# Shaping a minibinder for prephenate dehydrogenase

The surface this binder covers on prephenate dehydrogenase from Paraferrimonas is mostly helical, with leucines and valines set among polar and charged side chains. The binder is a 64-residue miniprotein that lays two helices across it. All structures and binding outcomes here are computed, not measured.

Target sequence: MATDTVLAQIRASLQTAYRQVHDADKTLEQLGQKGHANFGKIFKADQGFTAESNRFMPYLEEVVSDYDKLAASEQLDPEQLKPLVSKLGLLLNTLAQFKQQLSGAQKSQS

Starting binder: DFDKEFLKAVFERFENILEALEEAAEENKGNEELARFFEEVYEEFLKFNEEAKERIREAEKKSQ

Predicted structure:
């Protein structure tokens, strides 16, 4: 069924995120140890997350929790699916941007 | 040789989600509310996919 496929693709995306979140949080920890200023919260309060953290893992855990609730249902609840997918998309894009900035000479643009 | 592979993986994940949402809308054509819901989620998620595609394009441009 197409709804099973939606859940499977969301799960695969979360699995893709786990390693990268772990690596990103390790990098953030190392940057803090080198005397850089503490980083603020990764996401603003109006971006849909209830977590508030200067690390990625708590946000991933929130999306995983949302996924577990949705997957426990026998049908996709529209009110649960939309915020889950929005948070997932935001998390993965932000993680990708972070890693790109770390690995490249990503210049500031004015 | 930096994480272009991860950028592409994110894009592939978003494309797979979009395809699944499109199929869910198609399978539920007989339920207009549900089909419209999947189409709305598809349209919202498409924005994330375009961001991922642009990030890949920028990375390829800098590797010249």
């Amino acid at each position: 069924m197409a709804t099973d496929t939606v859940l499977a693709q969301i799960r695969a995306s979360l699995q893709t995120a786990y390693r990268q979140v772990h690596d990103a949080d390790k990098t953030l920890e190392q940057l803090g140890q080198k005397g850089h200023a503490n980083f603020g919260k990764i996401f603003k309060a109006d971006q849909g997350f209830t977590a508030e953290s200067n690390r990625f893992m708590p946000y991933l855990e929130e999306v995983v929790s949302d996924y577990d609730k949705l997957a426990a249902s026998e049908q996709l609840d529209p009110e649960q699916l939309k915020p889950l997918v929005s948070k997932l998309g935001l998390l993965l894009n932000t993680l990708a941007q972070f890693k790109q900035q770390l690995s490249g000479a990503q210049k500031s643009q004015s | 040789d930096f994480d272009k592979e991860f950028l592409k993986a994110v894009f592939e994940r978003f494309e797979n989600i979009l395809e699944a949402l499109e199929e869910a809308a198609e399978e539920n054509k007989g339920n207009e509310e549900l089909a419209r819901f999947f189409e709305e989620v598809y349209e919202e998620f498409l924005k994330f996919n375009e961001e991922a595609k642009e990030r890949i394009r920028e990375a390829e441009k800098k590797s010249q």

Each design makes replacements in the running best, initially the starting binder. Headings name the binder's residues.

## Design 1: asparagine 16 to aspartate, alanine 24 to methionine

Problem: On the binder's first helix, Asn16 rests against target Gln9, and Ala24 grazes target Ala2 and Val6. Would these replacements compromise the binder's hold?

Solution: Yes, probably severely. The binder cannot be placed reliably on the target, so there are no contacts to explain the loss. The starting binder stays.

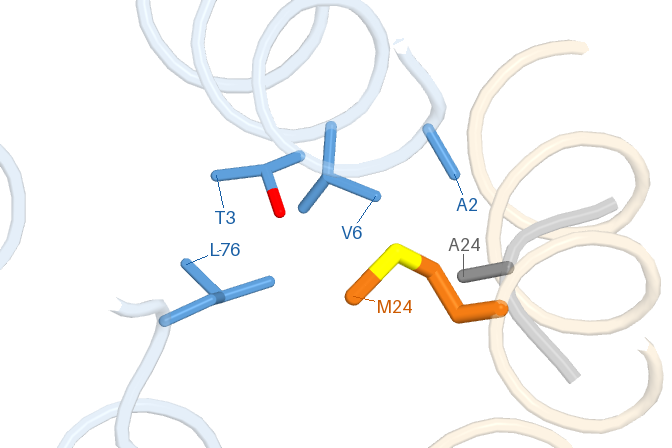
Alanine 24 (gray) to methionine (orange), with target Ala2, Thr3, Val6 and Leu76 in blue. Only one of the repeated predictions is pictured each time, with dashes for its possible hydrogen bonds; the text goes by what most predictions agree on, which may be fewer bonds.

## Design 2: arginine 13 to methionine, phenylalanine 14 to leucine

Problem: First-helix Arg13 hydrogen-bonds to target Gln9 and lies along Ala12, Ser13 and Thr16. Binder Phe14 covers target Gly89, Leu92 and Asn93. Do these replacements make binding less effective?

Solution: Yes, predicted binding weakens, and both are dropped. Met13 meets target Ser13, Thr16 and Leu92 but lacks the hydrogen bond, while the smaller Leu14 scarcely reaches the ring's former partners. Either loss could matter.

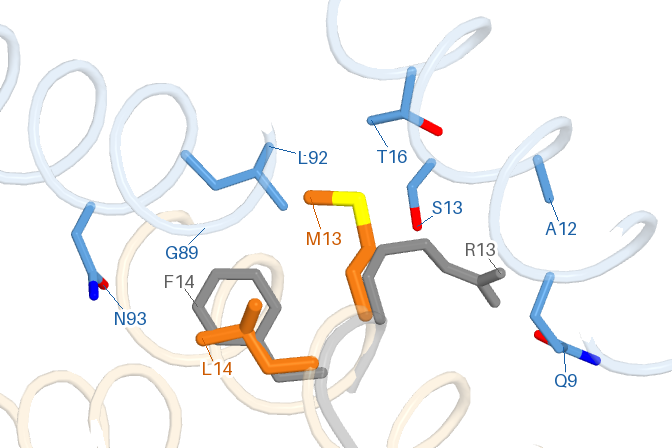
Arginine 13 to methionine and phenylalanine 14 to leucine, near target Gln9, Thr16 and Leu92.

## Design 3: arginine 13 to isoleucine, phenylalanine 14 to tyrosine

Problem: Arg13's bond to target Gln9 and Phe14's fit against target Leu92 and Asn93 are again at stake. How does this pair compare with the running best?

Solution: It probably falls far short and is discarded. Tyr14 hydrogen-bonds to target Asn93 and the Gly89 backbone, but Ile13 keeps only target Ser13 and Thr16, and binder Val10 leaves target Leu92. The new bonds apparently cannot repay those losses.

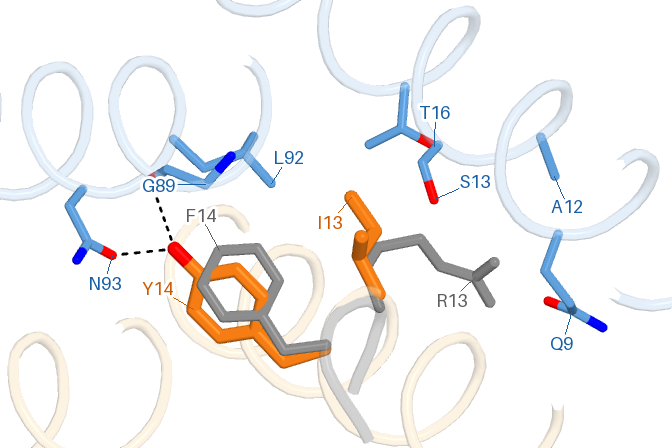
Arginine 13 to isoleucine and phenylalanine 14 to tyrosine, near target Gln9, Gly89 and Asn93.

## Design 4: phenylalanine 14 to histidine, isoleucine 17 to leucine

Problem: Binder Phe14 sits over target Gly89, Leu92 and Asn93. One turn along, Ile17 leans on target Gln9. What happens to affinity?

Solution: Predicted affinity increases, making this the running best. His14 keeps target Leu92 and hydrogen-bonds to Asn93, while Leu17 reaches target Gln9, Ile10 and Val85. A compact polar ring plausibly suits the asparagine, and leucine's branch, farther from the backbone, may fit the hydrophobic residues better. Neither replacement can be credited alone.

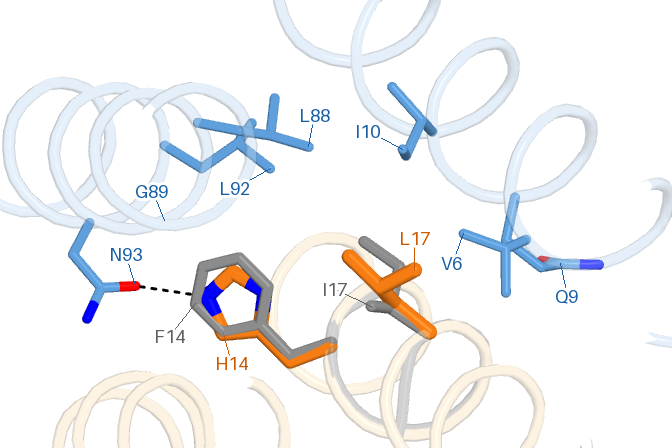
Phenylalanine 14 to histidine and isoleucine 17 to leucine, with target Gln9, Ile10, Leu92 and Asn93.

## Design 5: phenylalanine 6 to leucine, glutamate 44 to isoleucine

Problem: Binder Phe6 nestles among target Thr16, Gln20, Leu95, Ala96 and Lys99. On the second helix, Glu44 brushes target Lys82. Is the hold likely to suffer?

Solution: Yes, probably greatly, so neither is kept. Ile44 gains packing against target Lys82 and Ser86, but Leu6 gives up target Thr16 and Leu95. Leucine may be too small to fill the ring's space.

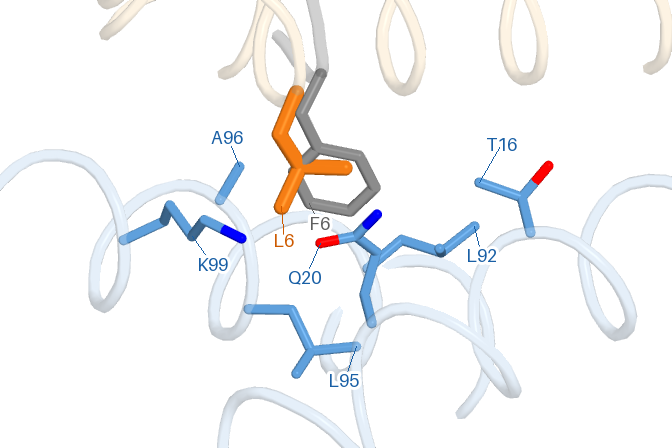
Phenylalanine 6 to leucine, among target Thr16, Gln20, Leu95 and Lys99.

## Design 6: phenylalanine 2 to leucine, leucine 21 to methionine

Problem: At the binder's tip, Phe2 touches target Gln20 and Lys99. Farther along, Leu21 meets target Val6. Does this pair render the binder less effective?

Solution: Yes, much less effective in the prediction, and it is set aside. Leu2 shifts to target Gln100, Met21 trades target Val6 for Val85, and binder Phe6 loses target Thr16. The first helix may sit less snugly.

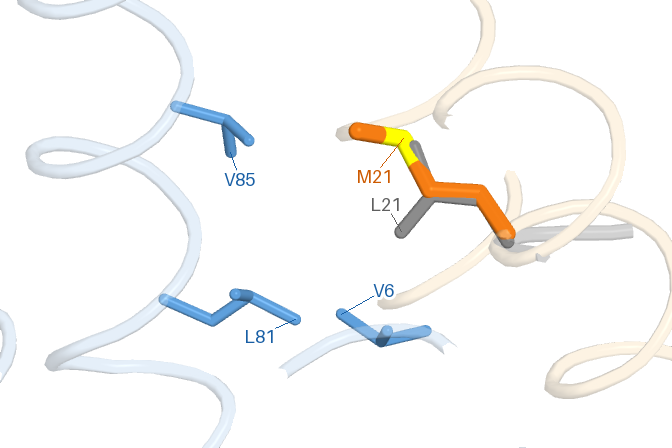
Leucine 21 to methionine, beside target Val6, Leu81 and Val85.

## Design 7: asparagine 16 to aspartate, phenylalanine 45 to valine

Problem: Binder Asn16 contacts target Gln9, and second-helix Phe45 lies over target Val85 and Gly89. How does this design measure up?

Solution: It probably matches the running best, which stays. Asp16 retains target Gln9, while Val45 only skims target Val85. New contacts, including a hydrogen bond from binder Glu44 to target Ser86, may offset the missing ring.

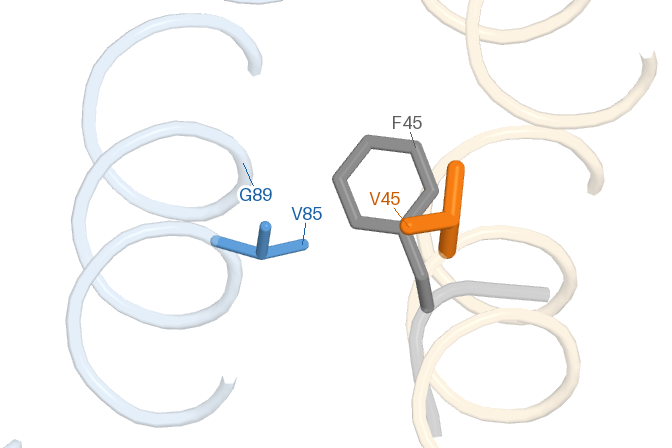
Phenylalanine 45 to valine, opposite target Val85 and Gly89.

## Design 8: alanine 9 to glutamate, asparagine 16 to aspartate

Problem: First-helix Ala9 hardly reaches target Thr16, and binder Asn16 rests on target Gln9. How do two added acids affect affinity?

Solution: No discernible change is predicted, and neither is adopted. Glu9 hydrogen-bonds to target Thr16 and forms a salt bridge with Arg19, while Asp16 keeps target Gln9. Such polar pairings may gain little because they replace good interactions with water.

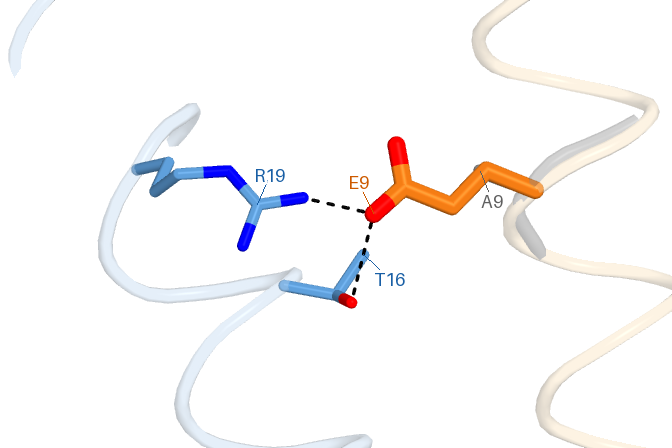
Alanine 9 to glutamate, with target Thr16 and Arg19.

## Design 9: phenylalanine 37 to glycine, alanine 59 to tyrosine

Problem: Toward opposite ends of the binder's second helix, Phe37 presses on target Pro78 and Ala59 grazes target Gln100. Would these replacements loosen the hold?

Solution: Unlikely; the hold probably tightens, and this becomes the running best. Both new residues make only faint contact, but binder Phe38 and Val41 now reach target Pro78. Removing a bulky ring may let its neighbors settle closer, though a contribution from Tyr59 cannot be excluded.

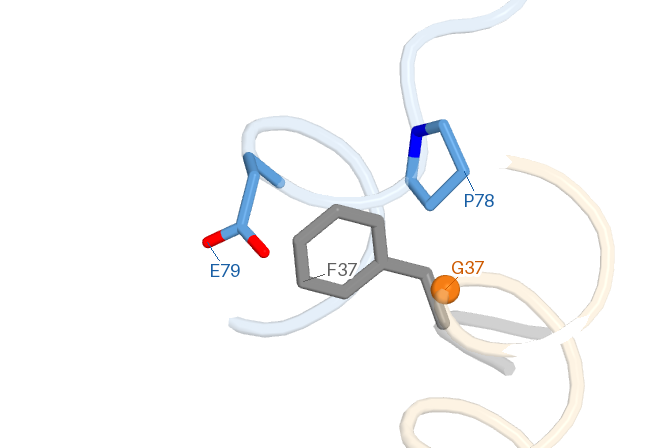
Phenylalanine 37 to glycine, near target Pro78 and Glu79.

## Design 10: glutamate 44 to isoleucine, alanine 52 to isoleucine

Problem: Binder Glu44 now lies against target Lys82 and hydrogen-bonds to Ser86. Binder Ala52 just reaches target Asn93. Do two isoleucines make binding less effective?

Solution: Yes, the predicted loss is large, and both are rejected. Ile44 meets target Lys82, Val85 and Ser86 without the hydrogen bond. Ile52 contacts target Asn93, which loses its bond to binder His14 and its packing with binder Phe48. Added bulk may disrupt this polar cluster.

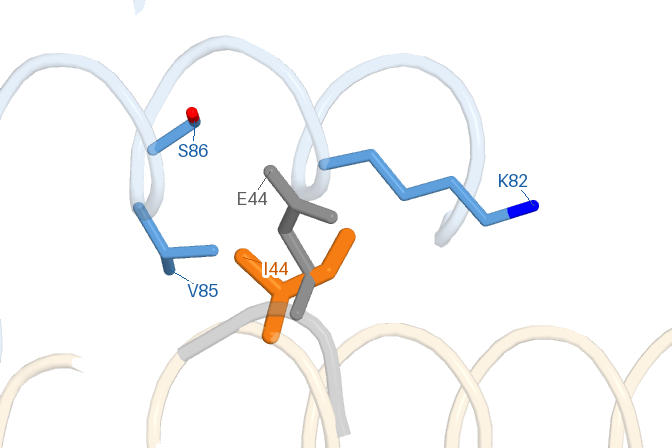
Glutamate 44 to isoleucine, facing target Lys82, Val85 and Ser86.

## Design 11: valine 41 to alanine, phenylalanine 48 to alanine

Problem: Binder Val41 touches target Pro78, Leu81, Lys82 and Val85. Binder Phe48 spans target Ser86, Gly89, Leu90 and Asn93. How does the trimmed design compare?

Solution: It probably underperforms the running best, which stands. Ala41 retains only target Leu81, and Ala48 keeps target Gly89 and its own backbone hydrogen bond to target Asn93. Thinner packing along the second helix is the likely cost.

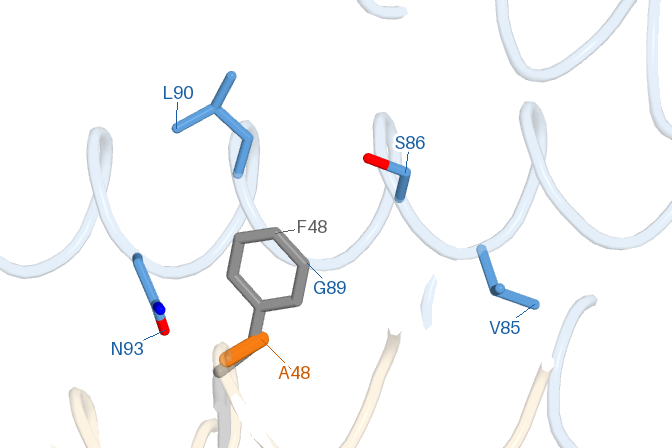
Phenylalanine 48 to alanine, over target Ser86, Gly89, Leu90 and Asn93.

## Design 12: leucine 17 to valine, alanine 24 to aspartate

Problem: Binder Leu17 bridges target Gln9, Ile10 and Val85, while binder Ala24 brushes target Ala2 and Val6. What is the effect on affinity?

Solution: Computed affinity drops sharply, so the pair is discarded. Val17 reaches only target Gln9, Asp24 settles against target Ala2, and binder Arg13 switches its hydrogen bond from target Gln9 to Thr16. Valine may be too short, and aspartate ill suited to nonpolar surroundings.

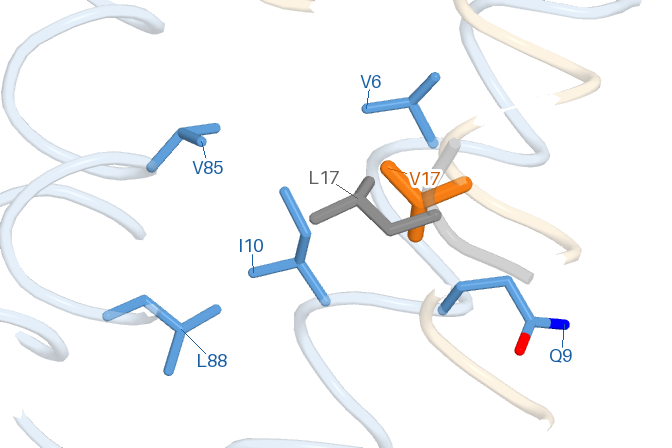
Leucine 17 to valine, among target Gln9, Ile10 and Val85.

## Design 13: glutamate 40 to tryptophan, phenylalanine 48 to glutamine

Problem: Binder Glu40 forms a salt bridge with target Lys82 near the like-charged Glu79. Binder Phe48 covers target Ser86, Gly89, Leu90 and Asn93. Would replacing them compromise the hold?

Solution: Yes, probably badly, and neither carries forward. Trp40 merely grazes target Glu79. Gln48 hydrogen-bonds to the target backbone at Ser86 and Leu90, but binder Glu44 and Glu51 lose their bonds to target Ser86 and Asn93. The new bonds seem poor substitutes for the ring and salt bridge.

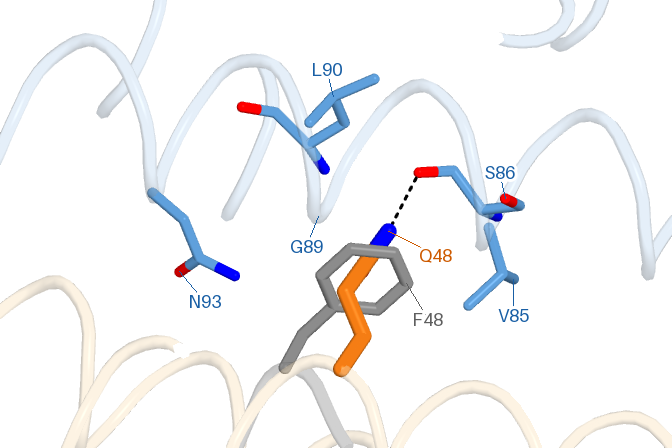
Phenylalanine 48 to glutamine, with target Ser86, Gly89 and Leu90.

## Design 14: asparagine 16 to valine, phenylalanine 38 to glutamine

Problem: Binder Asn16 meets target Gln9, and second-helix Phe38 tucks among target Thr3, Leu76, Pro78 and Leu81. Is the altered binder less effective?

Solution: Yes, modelled binding is weaker, and the running best remains. Val16 keeps target Gln9, but Gln38 exchanges the ring's packing for a hydrogen bond to the target's Leu76 backbone. This largely nonpolar patch probably prefers a hydrophobic partner.

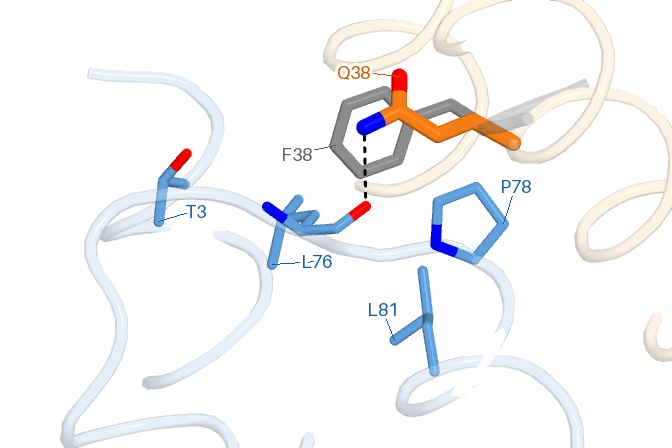
Phenylalanine 38 to glutamine, among target Thr3, Leu76, Pro78 and Leu81.

## Design 15: leucine 34 to alanine, glutamate 40 to arginine

Problem: Binder Leu34 rests on target Pro78, and binder Glu40 pairs with target Lys82 beside Glu79. How does this design fare against the running best?

Solution: It is probably level and is not adopted. Ala34 nearly loses target Pro78, while Arg40 forms a salt bridge with target Glu79. With both charges nearby, the target may accommodate either sign.

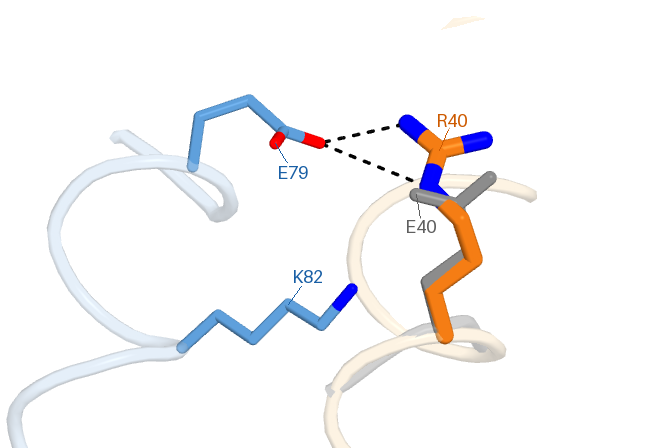
Glutamate 40 to arginine, near target Glu79 and Lys82.

## Design 16: asparagine 16 to leucine, arginine 55 to asparagine

Problem: Binder Asn16 touches target Gln9. Late in the second helix, Arg55 lies along target Gln97 and hydrogen-bonds to Gln100. Does affinity change?

Solution: Predicted affinity is about the same, so nothing carries forward. Leu16 keeps target Gln9, and binder Asn55 and Glu51 both hydrogen-bond to target Gln97. One polar arrangement seems to substitute for another.

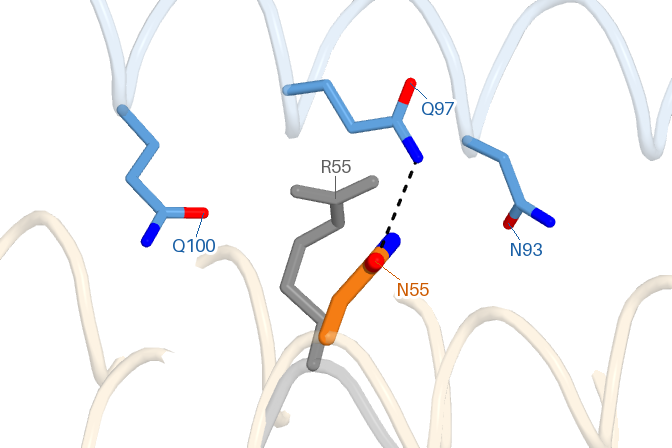
Arginine 55 to asparagine, beside target Asn93, Gln97 and Gln100.

## Design 17: phenylalanine 2 to proline, alanine 24 to methionine

Problem: Binder Phe2 leans on target Lys99, and binder Ala24 scarcely meets target Ala2 and Val6. Would this pair weaken the hold?

Solution: Unlikely; a tighter hold is predicted, giving a new running best. Met24 reaches target Ala2, Thr3 and Leu76. Pro2 only brushes target Lys99, which forms a salt bridge with binder Asp3. Both changes may help. Met24 also appears in the poorly rated Design 1, so its value may depend on the surrounding sequence.

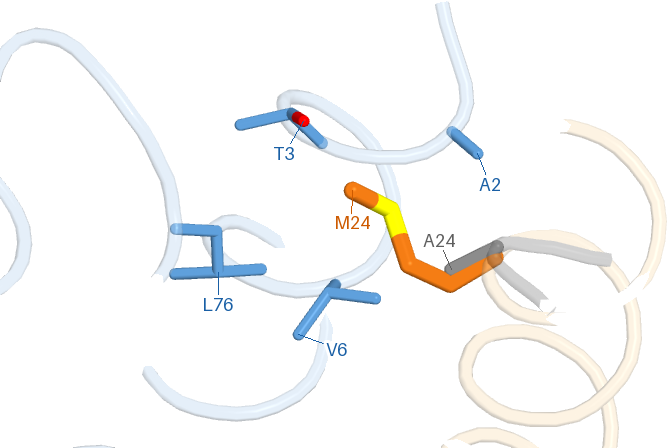
Alanine 24 to methionine, with target Ala2, Thr3, Val6 and Leu76.

## Design 18: glutamate 58 to glutamine, tyrosine 59 to asparagine

Problem: Near the binder's end, Glu58 and Tyr59 graze target Gln100, and the tyrosine also skims target Lys107. Do these replacements make binding less effective?

Solution: Yes, weaker binding is expected, and both are dropped. Gln58 has no consistent partner. Asn59 hydrogen-bonds to target Gln100, while binder Arg55 loses packing against target Ala96 and Gln100. That trade may be unfavorable, though the contacts give no firm explanation.

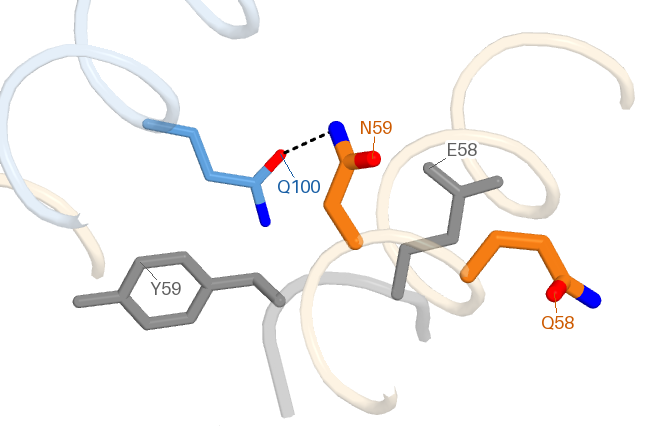
Glutamate 58 to glutamine and tyrosine 59 to asparagine near target Gln100, with the old binder overlaid on the new pose.

## Design 19: aspartate 3 to alanine, asparagine 16 to aspartate

Problem: Binder Asp3 forms a salt bridge with target Lys99 and a hydrogen bond with Ser103. Binder Asn16 contacts target Gln9. How does this design compare?

Solution: It probably equals the running best, which is retained. Ala3 still touches target Lys99, and Asp16 still meets target Gln9. The lost polar bonds may be worth little at the interface's edge.

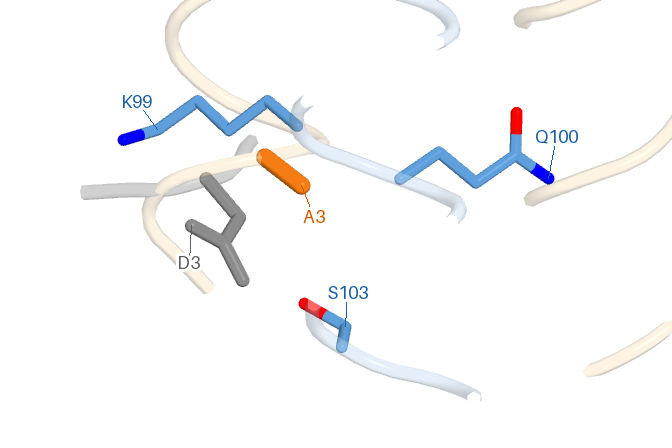
Aspartate 3 to alanine, near target Lys99, Gln100 and Ser103.

## The replacements carried forward

Design 17 is the overall best, with a confidently modelled interface and far better predicted binding than the start. It carries phenylalanine 2 to proline, phenylalanine 14 to histidine, isoleucine 17 to leucine, alanine 24 to methionine, phenylalanine 37 to glycine and alanine 59 to tyrosine.

Final binder: DPDKEFLKAVFERHENLLEALEEMAEENKGNEELARGFEEVYEEFLKFNEEAKERIREYEKKSQ

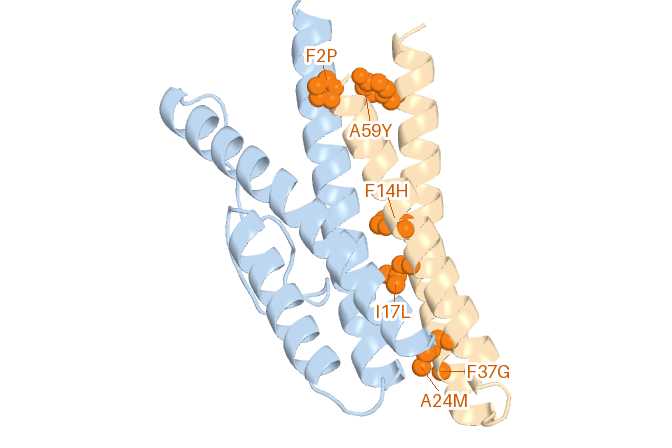
The final complex, with the target pale blue, the binder pale orange and side chains that differ from the start as orange spheres.

## What this target wants from a binder

Because replacements come in pairs, preferences at single positions are inferences. On the binder's first helix, the predictions favor an aromatic ring at 6, arginine at 13 for target Gln9, histidine at 14 for target Asn93, and leucine at 17 for target Ile10 and Val85. Methionine at 24 suits the final sequence.

On the second helix, they favor phenylalanines at 38 and 48, valine at 41, and glutamate at 44 facing target Lys82 and Ser86, along with glycine at 37 paired with tyrosine at 59. Binder positions 3, 9, 16, 34, 45 and 55 appear more tolerant, and 40 accepts either charge.

The predictions argue against shortening Leu17, placing isoleucine at 44, crowding target Asn93, or exchanging the binder's rings at 6, 38 and 48 for smaller or polar side chains, even when new hydrogen bonds result.